User: How can a small helical binder grip a site made largely of loops, where greasy side chains lie among exposed backbone groups and charges? The target is Protein Churchill from Neocallimastigaceae.

Target sequence: MCQECVIEVSPDRGNITVESGFYPLNMKKCKNCQTFSTPKTTDYVNDETEDSTSITITYNHTCSKCNHLIASHEYTYQLNDGYHEYTMNCDLCGMGEANVSVLPVDPKKILESYS

Starting minibinder, 77 residues: NSKKDRREIYNFVRDQVLEHVKPFPKMDLSEENKERIAKEFLKNLKRIFDASENFIRKIIREGLDEAFRRIREARRQ

Here is the predicted structure of the unmutated complex.
């Protein structure tokens, strides 16, 4: 990880937008070549279980000019106890999670409405 | 407010969105999400550039509009 390339290490996004939410990269200039440009996606891996109940996507943010490794990005999905569970861990995009009920109406949100 | 700042901000914003849709092609293109993204870009970019906030905000919007237009066009094919 290139800590000198980022404005703030792993900003907390709280409840992330479900499925592939976009968060602006908290990047400044590449420390190695001083380029201010969007990193490219390299070393993409998608590991999905056969039943699609678990997905892990990893890739690197790599400087588009000098190939300096800036940060690694990890996105996970898991179906667990009636919930779609998502996480994001990335020094550039940030850190966050979300849980979405498989039911049309979230049972936990129904209980909250009685408070 | 230089031409260089304008070009750097515009390209940075547009290219990040286009790079994001490579691993995540189903990105939410709603106006609500565009507004959220624009606010987050502004928060980061005003810490890097000495240009006025209104200038940065305008260029962010132009970059997002172009990226979203390209993604919508690709989805129609």
């Amino acid at each position: 990880m290139c800590q000198e390339c980022v404005i703030e290490v792993s900003p907390d996004r709280g409840n992330i937008t479900v499925e592939s939410g976009f968060y602006p990269l908290n990047m400044k200039k590449c420390k190695n070549c001083q380029t201010f440009s969007t990193p490219k996606t390299t070393d993409y891996v998608n590991d999905e279980t056969e039943d699609s109940t678990s997905i892990t996507i990893t890739y690197n943010h790599t400087c588009s000019k000098c190939n300096h490794l800036i940060a690694s990005h990890e996105y996970t999905y898991q179906l667990n106890d009636g919930y779609h569970e998502y996480t994001m861990n990335c020094d550039l995009c940030g850190m966050g999670e979300a849980n979405v009920s498989v039911l049309p109406v979230d049972p936990k949100k129904i209980l909250e409405s009685y408070s | 407010n230089s031409k260089k700042d304008r070009r750097e901000i515009y390209n940075f914003v547009r290219d990040q969105v286009l790079e994001h849709v490579k691993p995540f092609p189903k990105m939410d293109l709603s106006e609500e999400n565009k507004e959220r993204i624009a606010k987050e870009f502004l928060k980061n970019l005003k810490r890097i550039f000495d240009a006025s906030e209104n200038f940065i905000r305008k260029i962010i919007r132009e970059g997002l509009d172009e990226a979203f237009r390209r993604i919508r066009e690709a989805r129609r094919q």

Reply: It has to cover nonpolar surface while leaving buried polar groups with partners. All structures and substitution effects here are computed, not measured.

User: Would the binder with P to I at position 23 be preferred over the start?

Reply: Yes, it is predicted to bind better and becomes the incumbent, the design on which the next step builds. At the end of helix 1, proline touches target Y44 and Y59. Isoleucine also reaches target T41 and I57, probably filling this hydrophobic patch more fully.

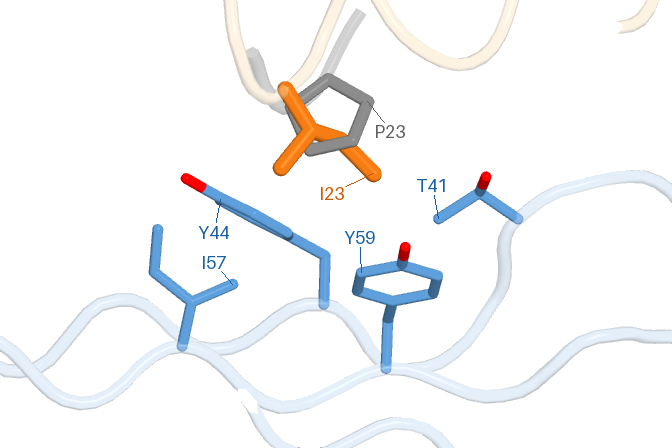
P to I at position 23 beside target T41, Y44, I57 and Y59, with the old side chain gray, the new orange and target residues blue. These views use one predicted model apiece and draw its polar contacts as dashes; a bond that most other predictions lack is treated as absent in the text.

User: Does E to Q at position 8, with I to S at 23, weaken the interaction?

Reply: Yes, predicted binding falls sharply. Position 8 still meets target F36, but the small, polar serine keeps only target Y44, making it the likelier cause.

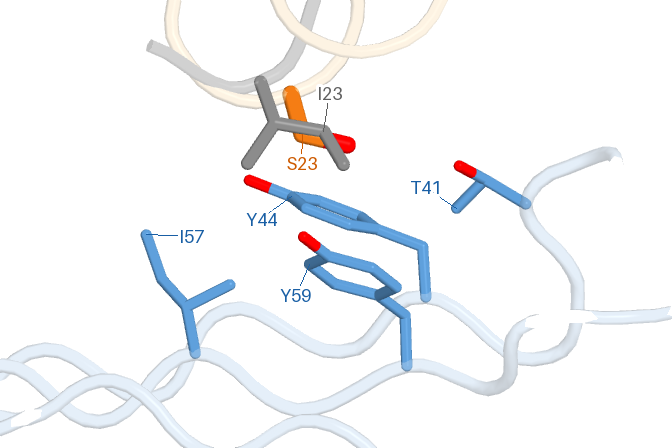
I to S at position 23, with target T41, Y44, I57 and Y59.

User: True or false: H to F at position 20, with M to N at 27, binds about as well as the incumbent.

Reply: False; it is predicted to bind worse. The phenylalanine adds target G21, but the asparagine, in the binder's loop, gives up target F22. Uncovering that ring may outweigh the gains.

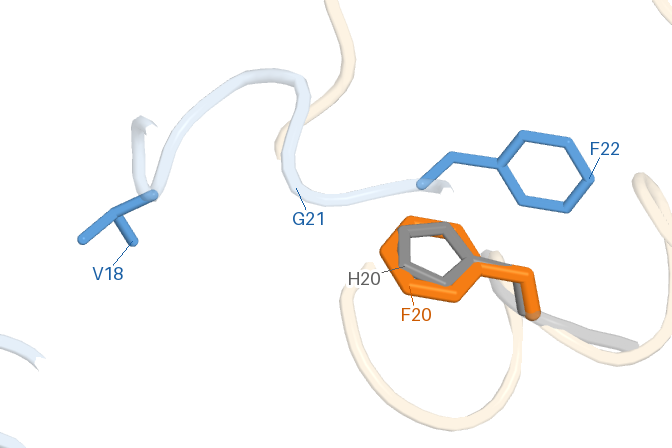
H to F at position 20, with target V18, G21 and F22.

User: How would you categorise Q to L at position 16, with I to Y at 48?

Reply: Strongly affinity-reducing, as modelled. Hydrogen bonds from position 16 to target L25 and T38 disappear, while the bulky tyrosine in helix 2 trades target I7 and K28 for K29. Either could be responsible.

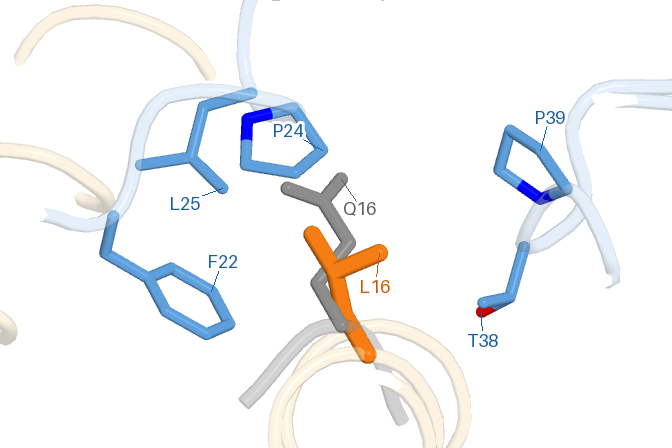
Q to L at position 16, with target F22, P24, L25 and T38.

User: Briefly, what about F to M at both positions 24 and 49?

Reply: It greatly impairs predicted binding. Binder M24 keeps target Y75 but loses I57, and binder M49 still meets target F36. Flexible chains may replace these flat loop rings poorly.

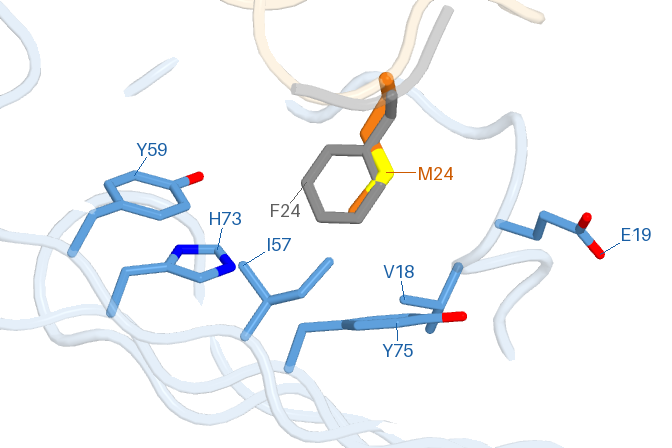
F to M at position 24, with target I57, Y59 and Y75.

User: Would I to V at position 23, with K to H at 26, be preferred?

Reply: No, predicted binding is similar, so the incumbent stays. Valine loses target T41 and I57 but retains Y44 and Y59, apparently enough here. Position 26 only grazes the target either way.

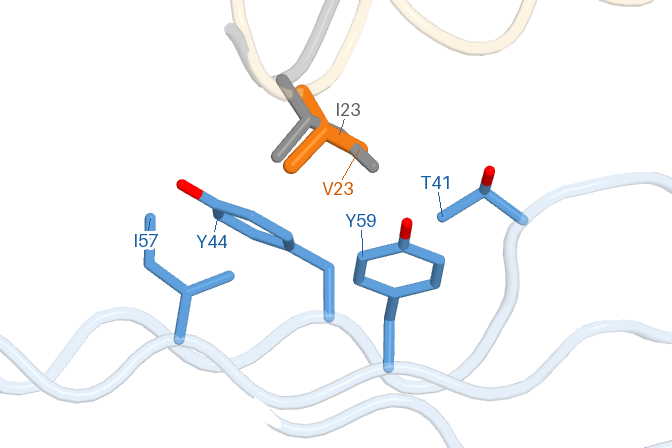
I to V at position 23, with target T41, Y44, I57 and Y59.

User: Does F to M at position 24, with E to R at 40, weaken the interaction?

Reply: Yes, severely in the prediction. Methionine leaves target I57 and Y75. In helix 2, arginine gains a hydrogen bond to the target F22 backbone but forfeits the salt bridge to target R13. Both losses plausibly matter.

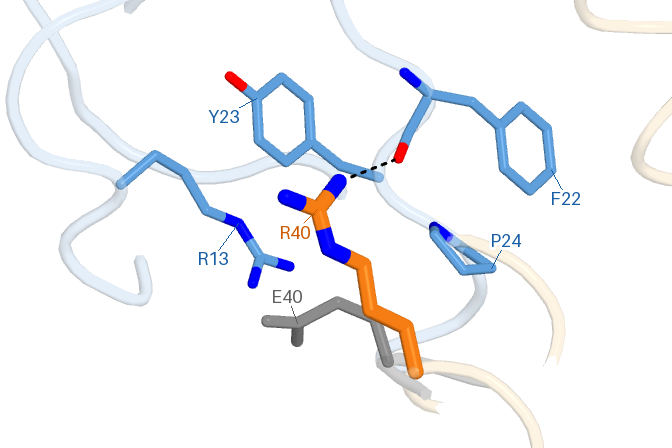
E to R at position 40, with target R13, F22, Y23 and P24.

User: True or false: E to M at position 8 leaves binding about equal.

Reply: True, as computed, and it is not kept. Both side chains rest against target F36 from helix 1, and extra hydrophobicity seems to add nothing.

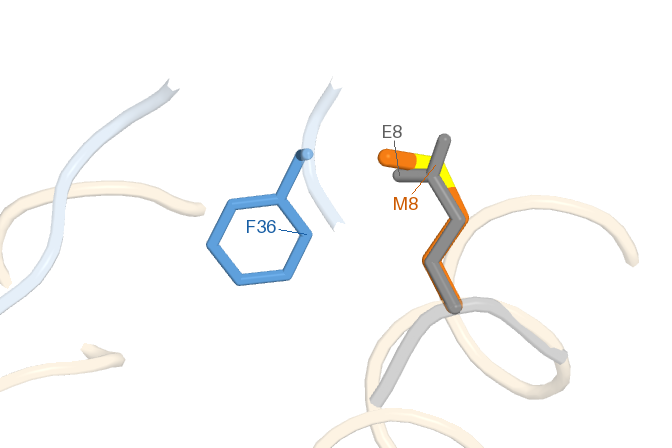
E to M at position 8, with target F36.

User: Which category fits E to D at position 8?

Reply: Affinity-neutral in the prediction, so binder E8 stays. The shorter acid still reaches target F36, suggesting an undemanding contact.

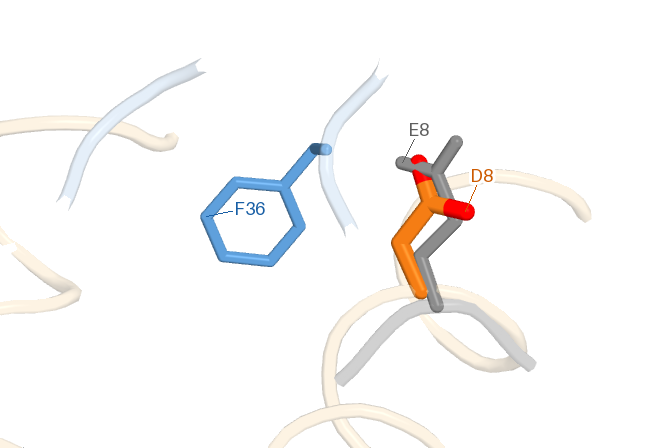
E to D at position 8, with target F36.

User: What does I to R at position 48, with F to H at 49, do to binding?

Reply: It is predicted to impair it. Arginine adds hydrogen bonds to the backbone of target M27 and K28, but histidine lets go of target F36, and helix 1 loses some contact with target T38. The new bonds apparently cannot compensate.

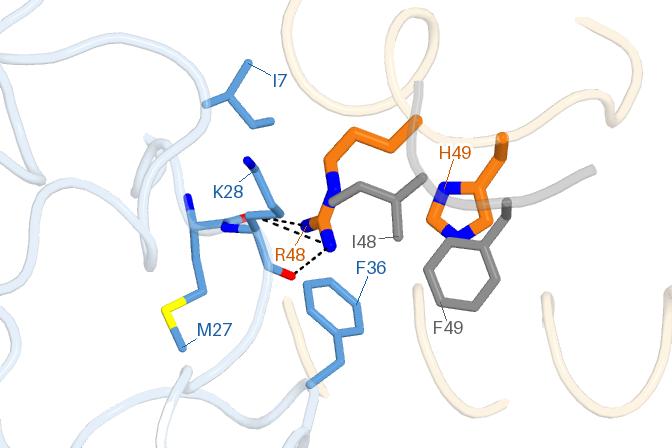
I to R at position 48 and F to H at 49, with target I7, M27, K28 and F36.

User: Would Q to S at position 16, with V to T at 17, be preferred?

Reply: Yes, predicted binding improves, and both join the incumbent. Serine gives up glutamine's hydrogen bond to the target L25 backbone and makes its own to target T38, while threonine only brushes target F22. Binder F12 now reaches target L25 and M27, perhaps because its smaller neighbour makes room. Neither substitution can be credited alone.

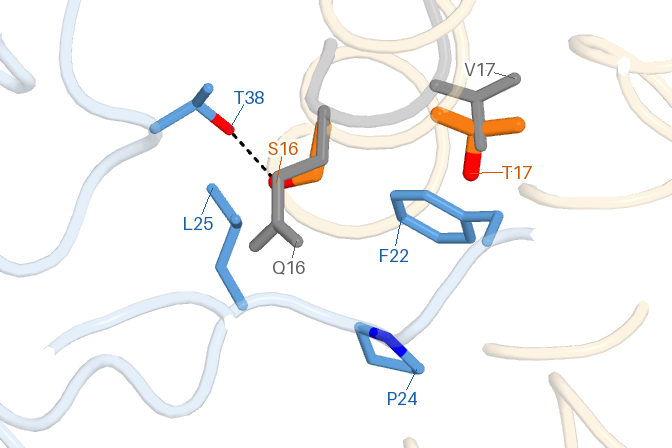
Q to S at position 16 and V to T at 17, with target F22, P24, L25 and T38.

User: Does I to P at position 23, with M to F at 27, weaken the interaction?

Reply: Yes, the predicted loss is large. Both positions keep their target partners, so their own contacts do not explain it. Backbone hydrogen bonds involving target T38 and F22 vanish elsewhere, hinting at a shifted fit.

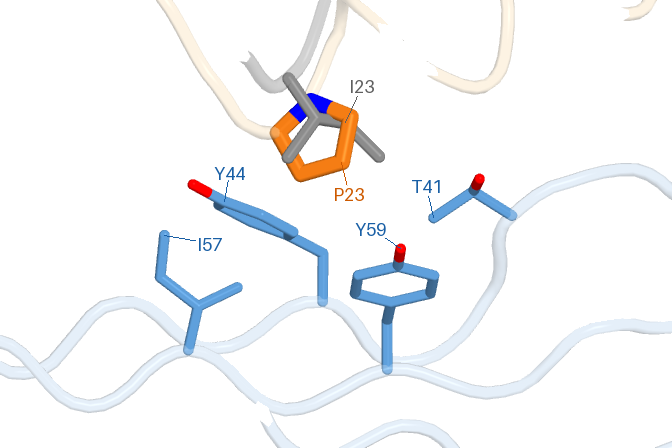
I to P at position 23, with target T41, Y44, I57 and Y59.

User: True or false: T to V at position 17, with F to P at 24, matches the incumbent.

Reply: False; modelled binding is far worse, and the binder cannot be placed reliably enough to read contacts. Valine is tolerated at 17 in earlier designs, so suspicion falls on proline, which removes a ring and constrains the loop.

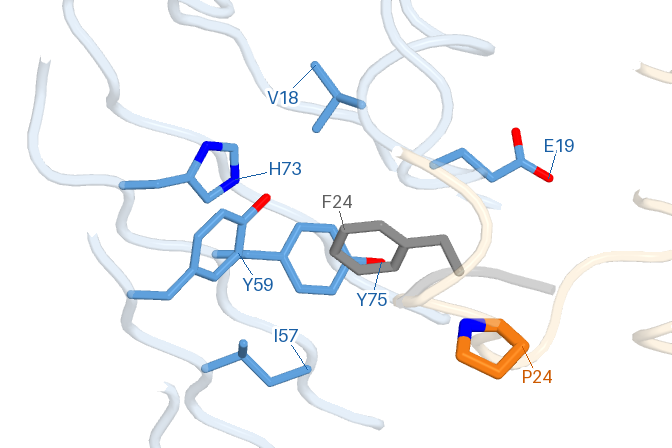
F to P at position 24, with target V18, I57 and Y75.

User: How would you classify F to R at position 24 alone?

Reply: Strongly affinity-reducing, by prediction. Arginine lies against target V18 and E19 and abandons Y75. This isolates the importance of binder F24, whose ring probably suits that nonpolar surface better than a charge does.

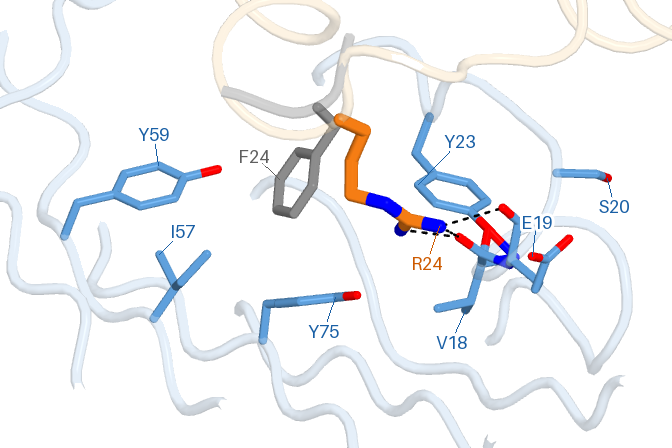
F to R at position 24, with target V18, E19 and Y75.

User: Briefly, D to E at position 15, with I to V at 48?

Reply: The pair improves predicted binding and is carried forward. The longer glutamate in helix 1 hydrogen-bonds to target T38, while the backbone bonds from binder F12 and S16 to that residue disappear. Valine retains target I7 and F36. Better reach or a neater fit could explain the gain.

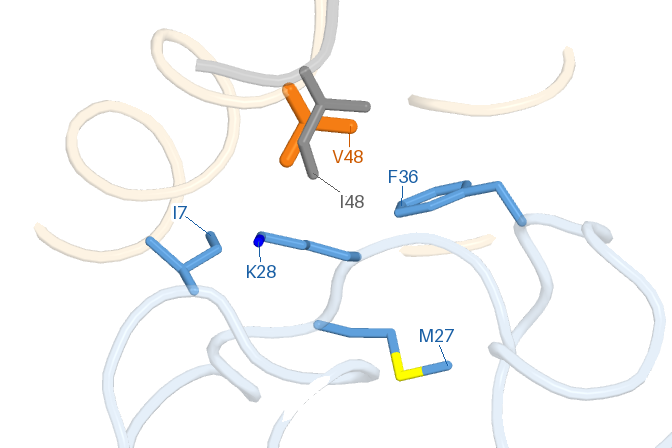
I to V at position 48, with target I7, M27, K28 and F36.

User: Would I to F at position 23, with F to M at 24, be preferred?

Reply: No, the incumbent is expected to bind far better. Binder F23 misses target Y59, and the methionine loses target I57 and Y75. A ring one position earlier seems unable to do the same job.

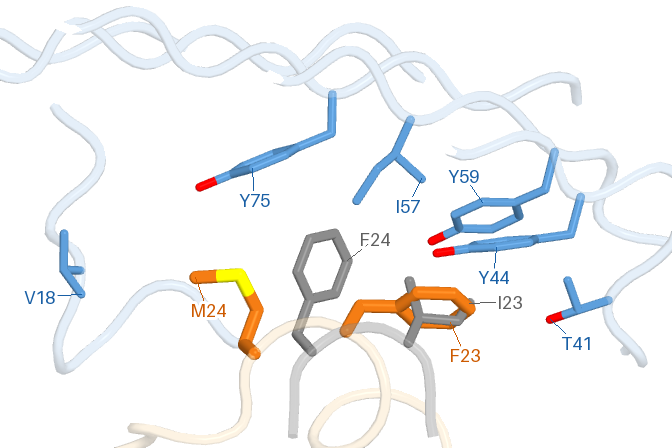
I to F at position 23 and F to M at 24, with target Y44, I57, Y59 and Y75.

User: Does L to D at position 45 weaken the interaction?

Reply: Yes, greatly in the model, although this helix 2 leucine only skims target F36. Aspartate makes no lasting contact, and binder E15 and N44 lose hydrogen bonds to the target. The charge may disturb the binder's own packing.

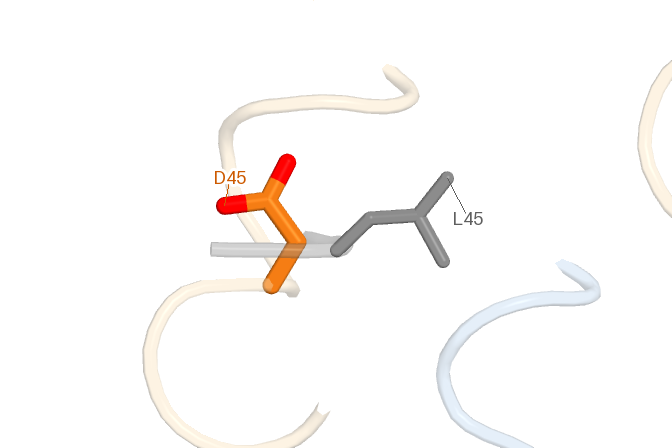
L to D at position 45, with the old binder laid onto the new pose and no target residue near enough to draw.

User: True or false: I to K at position 37 leaves binding about equal.

Reply: False; predicted binding is much worse. Isoleucine in helix 2 lies against target F22, whereas lysine finds no stable partner. This probably opens the hydrophobic enclosure around that ring.

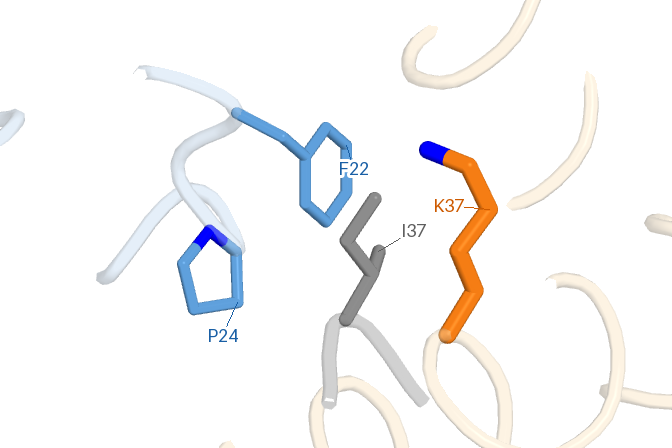
I to K at position 37, with target F22 and P24.

User: Which category fits E to D at position 15, with I to P at 23?

Reply: Affinity-reducing, as predicted. Aspartate loses the side-chain hydrogen bond to target T38, and proline loses target T41. Earlier backbone bonds return but seemingly do not make up the difference.

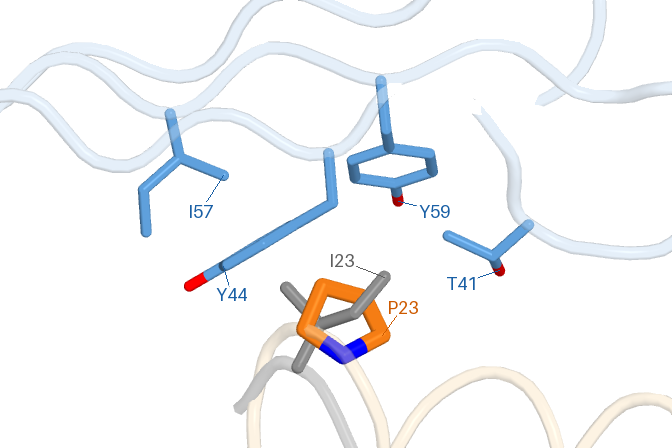
I to P at position 23, with target T41, Y44, I57 and Y59.

User: Which design comes out best, and what does this target want?

Reply: The incumbent carrying E15, S16, T17, I23 and V48 has a confidently modelled interface and is predicted to bind far better than the start.

Final sequence: NSKKDRREIYNFVRESTLEHVKIFPKMDLSEENKERIAKEFLKNLKRVFDASENFIRKIIREGLDEAFRRIREARRQ

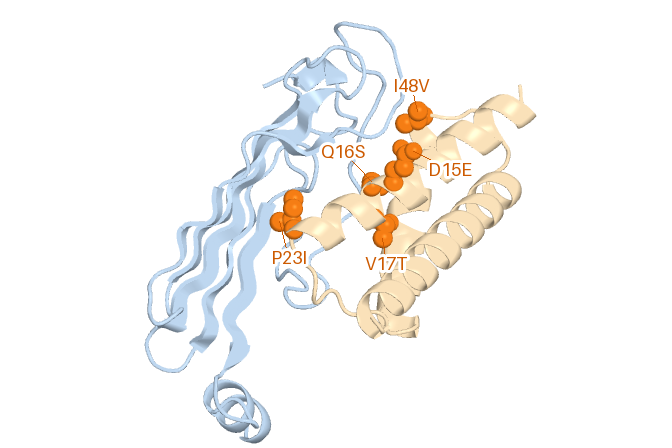
The final complex, with the target pale blue, the binder pale orange and side chains that differ from the start as orange spheres.

The predictions favor a branched aliphatic residue at binder position 23 against target Y44 and Y59, followed by phenylalanine at 24 against target I57 and Y75. They also favor keeping hydrophobic cover: binder M27, I37 and F41 around target F22, and binder F12, V48 and F49 around target F36, with binder L45 nearby. Within those two clusters, only I37 and L45 are tested singly.

The favored polar set is binder E15 reaching target T38, small S16 and T17, and binder E40 opposite target R13, though this evidence comes from paired substitutions. Binder position 8 is tolerant. The predictions argue against replacing the ring at 24 or putting charge at 37 or 45 and, less directly, against serine or proline at 23 and charge reversal at 40.